# Minibinder design against the thioesterase PaaI

Target, hydroxyphenylacetyl-CoA thioesterase PaaI from Gammaproteobacteria: MQTSTQTQQALAEACVNTLYQRDVASQDLGMKLISIAPGQVVMEMKITEKMLNGHKICHGGYIFALADSTFAFASNSENFSSVATDCMIDYVKPGKLNDLLTARAKQIDQGKRVGYYDVSITNQEGVKVAHFRGKSYRLGGAILDEDGESK

Starting binder, 67 residues: DERRSPAAQLIILRGRRTVIVIVFAERGEHELFFVSRFRRSPDPAADERRARRIARAALRRFLEENR

Structure prediction before any mutation:
């Protein structure tokens, strides 16, 4: 069935915003939703002093968390409840204090159950900091029911 | 719940010098939390293949031991 682009967009926004509002971890780390589309999510996170290691560069775990959250929102944006089965991150360049990291998740392919997503992470100068790949698995349920509530 | 959690999850972290492989798996009341490390090579695809081989071996042993 051909559905309108506006219907798919509205569904993506509802799904991702519902999940983000419940995601205390992502909010606590200062992750902000920048844009939402079906299978695509952009988030930002500023590197703060508490995230630095002893060499004054960002711990990779925080960069992984940004990539993982962005991937999770993208993989759930079409109202199929989904979880990660595997992921890989390649750290390309260090993140530095006060860098504004932008994570851009993009659905590469989606079968019945398994989806593949890339997440590119750049700093405020467009320099690539990391690249993440995630594989998702659709559980068979929805995030939102017909009334916009989960059961 | 089987619908919400696949049998295993694999995380590969390719850092500056080290590749870290993490596998989480569940079977009944048994759990696997496996971590392995090896030296990063210049070839990301080779590193990924090696990481996946290590992960599969760990998962296979876990499943065989907890049939």
């Amino acid at each position: 069935m051909q559905t309108s682009t506006q219907t798919q967009q509205a569904l993506a926004e509802a799904c991702v915003n519902t999940l983000y509002q419940r995601d205390v971890a992502s909010q606590d780390l200062g992750m902000k939703l920048i844009s939402i589309a079906p299978g695509q999510v952009v988030m930002e996170m500023k590197i703060t002093e508490k995230m630095l290691n002893g060499h004054k560069i960002c711990h990779g775990g925080y960069i992984f968390a940004l990539a993982d959250s962005t991937f999770a929102f993208a993989s759930n944006s079409e109202n199929f409840s989904s979880v990660a089965t595997d992921c890989m991150i390649d750290y390309v360049k260090p993140g530095k204090l006060n860098d504004l990291l932008t994570a851009r998740a993009k659905q590469i392919d989606q079968g019945k159950r398994v989806g593949y997503y890339d997440v590119s992470i750049t700093n405020q100068e467009g320099v690539k900091v990391a690249h993440f790949r995630g594989k998702s698995y659709r559980l068979g349920g929805a995030i939102l029911d017909e009334d916009g509530e989960s059961k | 719940d089987e619908r919400r959690s696949p049998a295993a999850q694999l995380i590969i972290l390719r850092g500056r010098r080290t590749v870290i492989v993490i596998v989480f798996a569940e079977r009944g009341e048994h759990e696997l939390f496996f971590v392995s490390r090896f030296r990063r090579s210049p070839d990301p695809a080779a590193d990924e293949r090696r990481a996946r081989r290590i992960a599969r071996a760990a998962l296979r042993r876990f499943l065989e031991e907890n049939r």

The site centres on a target strand running from Val83 to Tyr91. The binder's first strand pairs with it, with Leu10, Ile12 and Arg14 making backbone hydrogen bonds along the target's Thr85, Cys87, Ile89 and Tyr91. Phe64, on a target helix, lies beside this pairing. The binder's Arg40, Glu48 and Arg52 form salt bridges with the target's Asp90, Arg133 and Asp86, respectively.

All structures and changes in binding described here are computed predictions, unconfirmed by measurement. Each round mutates the current lead, the best design so far, and is compared with it. Mutations always refer to the binder.

Round 1. A45E replaces an alanine in the binder's first helix that has no steady contact with the target. Binding is expected to stay about the same, and the mutation is not kept. Glu45 finds no lasting partner either, so its charge probably has little bearing on the interface.

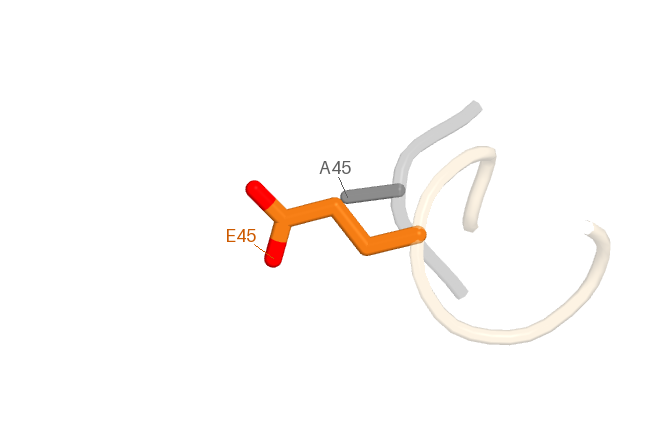
A45E, with no target residue near enough to draw; in the close-ups, the old side chain is gray, the new one orange and target residues blue. Each close-up shows one of several predicted models, with close polar atoms joined by dashes; some don't hold up in repeat predictions, and the text doesn't count them.

Round 2. I11L alters a residue of the pairing strand that rests against the target's Phe64. No real change is predicted, and Ile11 stays. Leucine meets the same ring, which suggests that either branched hydrocarbon can cover it.

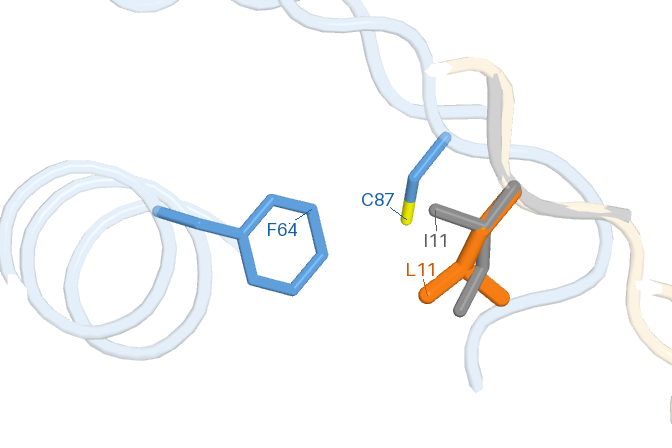
I11L beside the target's Phe64 and Cys87.

Round 3. I11M puts a longer, more flexible side chain in place of that same Phe64 contact. This too is expected to be neutral and is set aside. Met11 touches the target's Phe64 and Cys87, but the binder's Leu13 loses its contact with Phe64, so gain and loss may cancel.

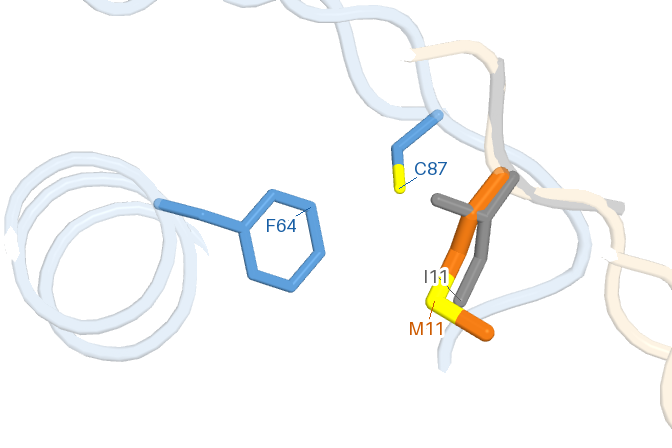
I11M with target residues Phe64 and Cys87.

Round 4. L13V shortens a strand residue that lies against the target's Phe64 and Ile89. Predicted binding hardly moves, and the current lead is unchanged. Val13 holds on to Ile89 and trades Phe64 for Tyr91, apparently an even exchange of hydrophobic contacts.

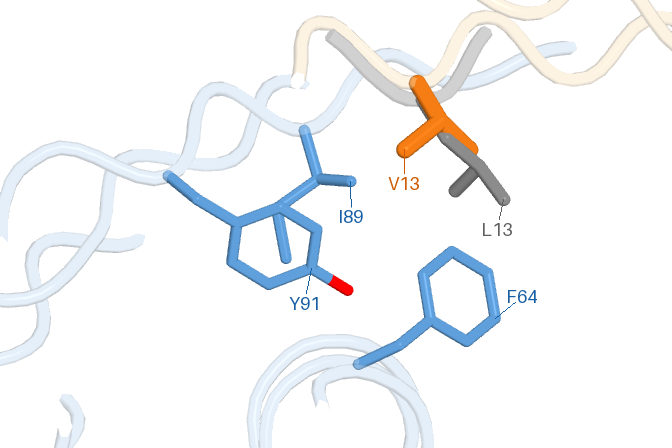
L13V among the target's Phe64, Ile89 and Tyr91.

Round 5. Q9L removes a glutamine near the start of the binder's strand that hydrogen-bonds to the backbone of the target's Ala84 and touches Thr85. The mutation is expected to help and enters the current lead. Leu9 gives up the hydrogen bond and sits against both Ala84 and Thr85. Covering these small residues with a nonpolar group is probably worth more than a polar bond that water could also supply.

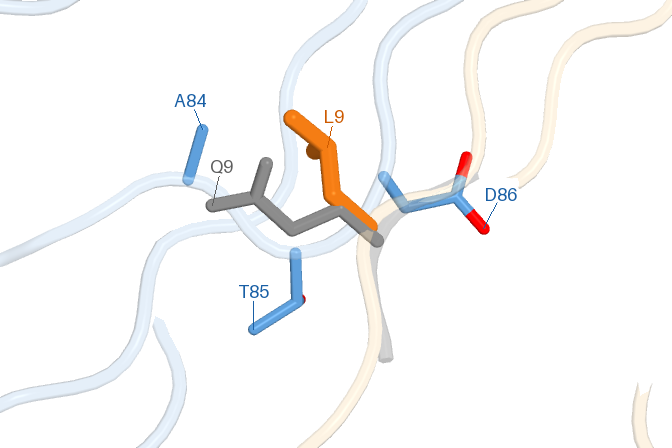
Q9L next to the target's Ala84, Thr85 and Asp86.

Round 6. L13F places an aromatic ring where the binder's leucine meets the target's Phe64 and Ile89. It is expected to hurt, so Leu13 remains. Phe13 keeps both partners and adds Tyr91, so the contacts alone do not explain the result. A bulky, rigid ring may fit this space less comfortably than an aliphatic chain.

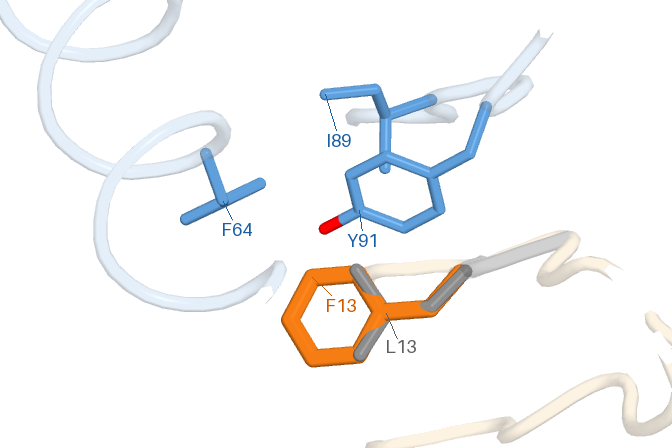
L13F with the target's Phe64, Ile89 and Tyr91.

Round 7. R17Q+E48N changes a loop arginine with no steady target contact, along with a helix glutamate that lies against the target's Met88 and forms a salt bridge with Arg133. The pair is expected to hurt badly and is dropped. The variant cannot be placed on the target with confidence, so its contacts are unknown. Losing the salt bridge is a plausible cause, especially as the binder's Arg52 also sits near Arg133 and the glutamate may offset their repulsion. Neither mutation is tested alone, however.

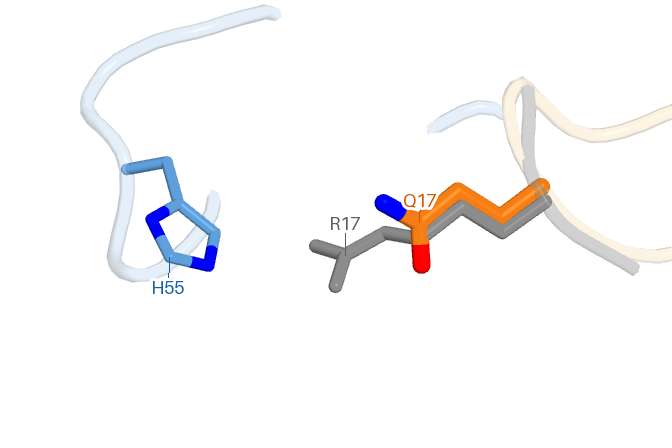
R17Q near the target's His55, with the variant laid onto the current lead's pose.

Round 8. R4Q+L13M replaces a loop arginine that sits close to the target's like-charged Arg113, and the strand leucine that touches Phe64 and Ile89. Together they are expected to help, and both are carried forward. Gln4 only grazes the target's Tyr137, while Met13 keeps the leucine's partners. Relief of charge repulsion could account for the gain, as could a better fit by flexible methionine, and this round cannot separate the two.

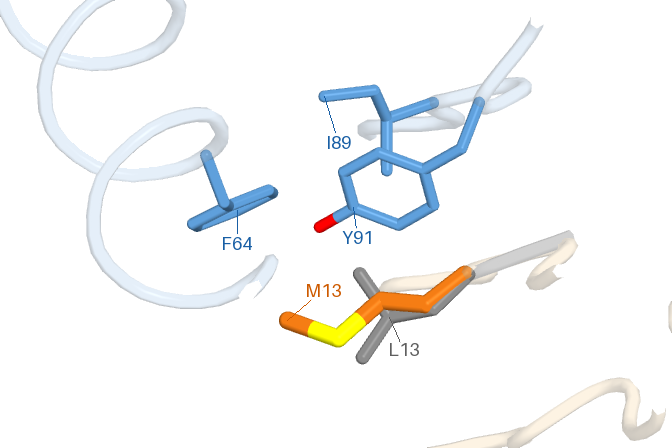
L13M against the target's Phe64, Ile89 and Tyr91.

Round 9. R16F mutates an arginine in the loop after the pairing strand, where it makes no steady target contact. The change is expected to help, and Phe16 joins the current lead. Its ring lies against the target's Tyr91, Val92, Lys93 and Pro94. The likely benefit is added buried surface, since tyrosine, valine, proline and the hydrocarbon part of lysine all suit a nonpolar partner.

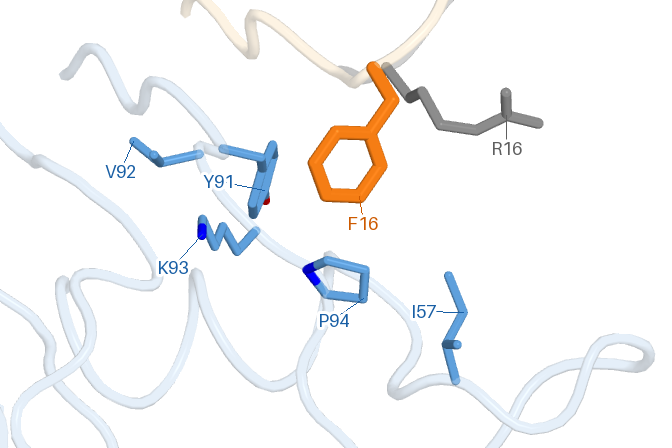
R16F with the target's Ile57, Tyr91, Val92, Lys93 and Pro94.

Round 10. A8H enlarges a residue at the start of the binder's strand that just brushes the target's Thr85. It is expected to make little difference and is not adopted. His8 has only glancing contact with Ala84 and Thr85, so the extra bulk seems to go unused.

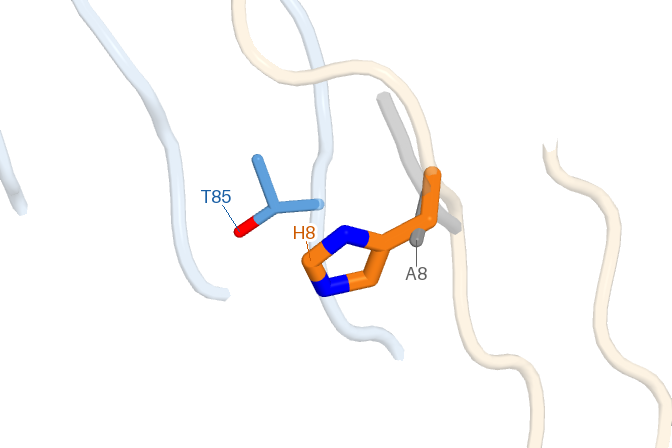
A8H beside the target's Thr85.

Round 11. A8H+P44Y combines that histidine with a change in the binder's first helix. The original Ala8 and Pro44 are in faint contact with the target's Thr85 and Asp90, respectively. The prediction is again level with the current lead, and neither mutation is kept. His8 remains marginal, while Tyr44 rests on Met88 and Asp90 and hydrogen-bonds to Arg133. These new contacts bring no evident gain, and the model does not show why.

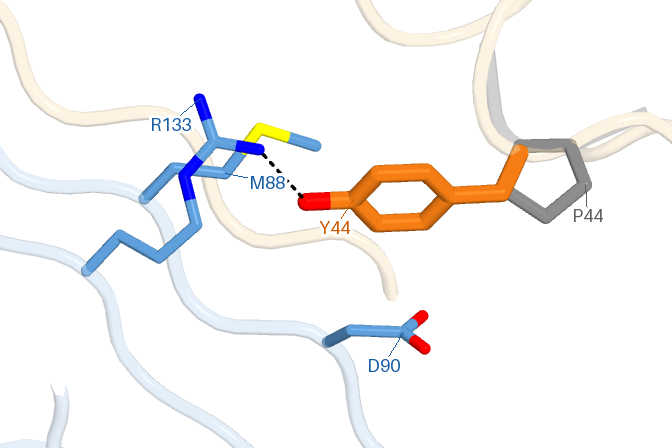
P44Y with the target's Met88, Asp90 and Arg133.

Round 12. A8L+R14L changes the alanine that brushes the target's Thr85 and the strand arginine that pairs with the backbone of Ile89 and Tyr91 and forms a salt bridge to Asp90. This combination is expected to hurt and is discarded. Leu8 hardly engages the target. Leu14 preserves the backbone bonds and touches Met88 and Asp90, but cannot make the salt bridge. That loss is the likelier cause, given that position 8 tolerates histidine, though A8L cannot be ruled out.

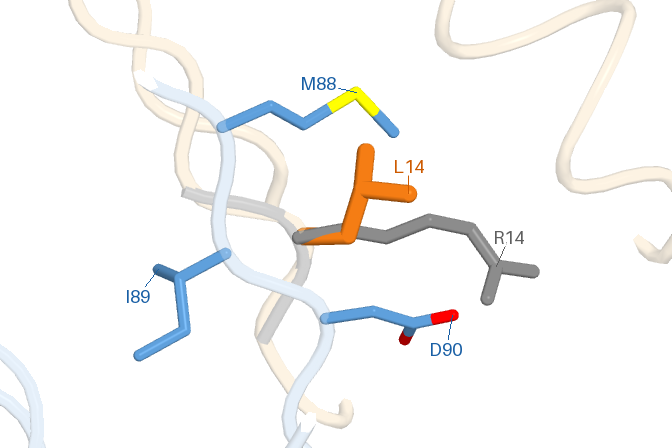
R14L near the target's Met88, Ile89 and Asp90.

Round 13. R14M+R40I replaces both binder arginines that form salt bridges with the target's Asp90, one on the strand and one in a loop. It is expected to hurt severely, and both arginines stay. No reliable bound arrangement emerges. Together with the previous round, this suggests that Asp90 needs positive partners and is poorly served by hydrophobic ones, although the share of each mutation is unknown.

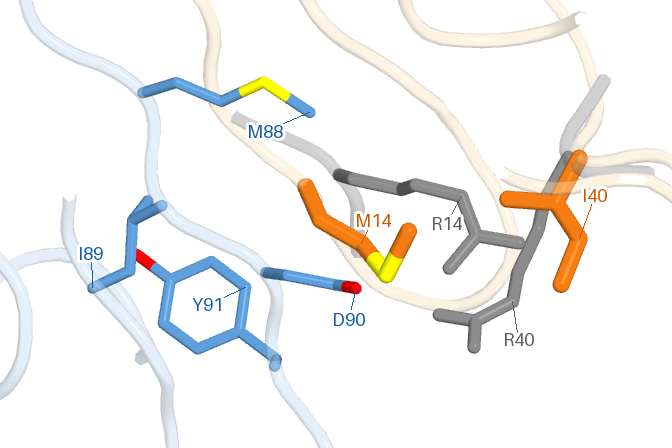
R14M+R40I laid onto the current lead's pose, with the target's Met88, Ile89, Asp90 and Tyr91.

Round 14. L9Y swaps the strand leucine covering the target's Ala84 and Thr85 for a larger, aromatic residue. It is expected neither to help nor to hurt, so Leu9 is retained. Tyr9 covers the same residues and also reaches Cys87. The spot appears to have room for a ring, but leucine may already provide the useful coverage.

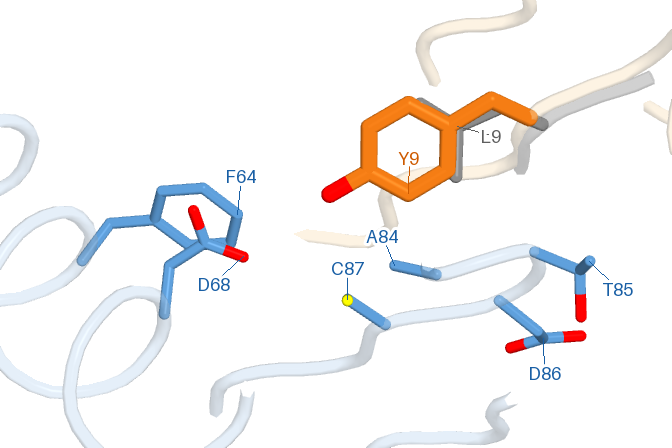
L9Y with the target's Phe64, Asp68, Ala84, Thr85, Asp86 and Cys87.

Round 15. R3V alters a residue near the binder's N-terminus that lightly touches the target's Leu139 and Gly140. Expected binding is essentially unchanged, and the current lead stands. Val3 lies against the target's Arg113 instead, which may simply exchange one peripheral contact for another.

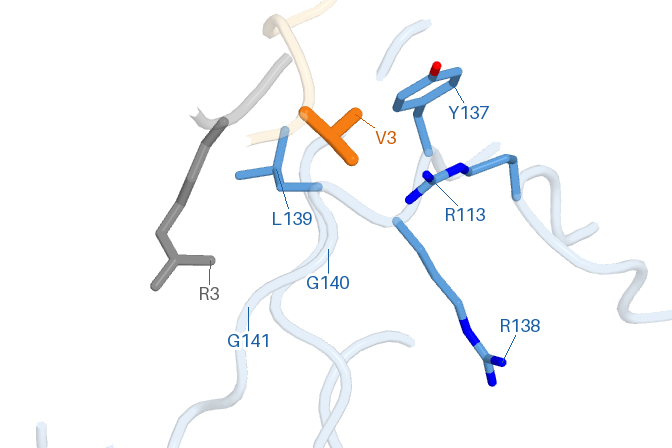
R3V with the target's Arg113, Tyr137, Arg138, Leu139, Gly140 and Gly141.

Round 16. I12G removes the side chain of a mid-strand residue that covers the target's Met88 and makes backbone hydrogen bonds with Cys87 and Ile89. The mutation is expected to hurt a great deal and is rejected. Gly12 keeps the backbone bonds but loses Met88. Farther away, the binder's Pro6 loses contact with the target's Thr85, and Phe16 with Val92. Glycine probably both strips away hydrophobic packing and loosens the strand, which would explain effects at either end.

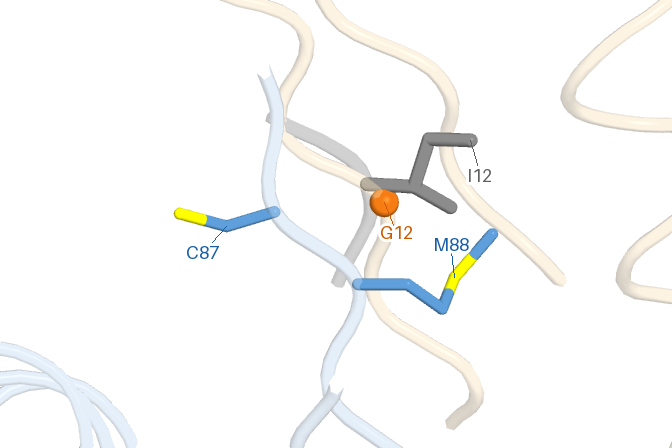
I12G beside the target's Cys87 and Met88.

The best design is the lead from round 9, carrying R4Q+Q9L+L13M+R16F. It is predicted to bind far better than the starting binder, and its interface is modelled with confidence.

Final binder: DERQSPAALLIIMRGFRTVIVIVFAERGEHELFFVSRFRRSPDPAADERRARRIARAALRRFLEENR

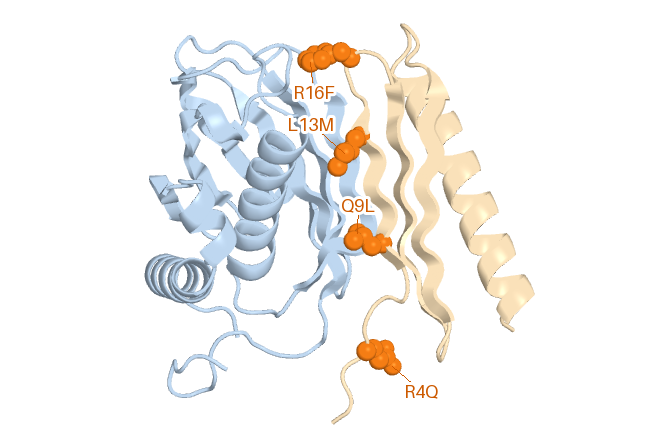
The final complex, with the target in pale blue, the binder in pale orange and the side chains that differ from the start as orange spheres.

For this target, the predictions favor a binder strand that pairs through positions 10, 12 and 14 with the target's Thr85 to Tyr91 segment and carries hydrophobic side chains along it. Binder position 12 calls for a strand-forming residue such as isoleucine over the target's Met88. Position 9 suits leucine or tyrosine over Ala84 and Thr85, and position 11 accepts isoleucine, leucine or methionine against Phe64. Position 13 suits a flexible or aliphatic side chain at Ile89, and phenylalanine at 16 extends the interface onto Tyr91 and the loop that follows.

Around this core, the predictions favor matched charges: the binder's Arg14 and Arg40 at the target's Asp90, and its Glu48 at Arg133. A neutral residue at binder position 4, near the target's Arg113, may also help. Support for all these charge preferences comes from paired mutations. The changes tried at binder positions 3, 8, 44 and 45 offer no predicted gain. The things to avoid are glycine at 12, phenylalanine at 13 and, most likely, removing the salt bridges to Asp90 or Arg133.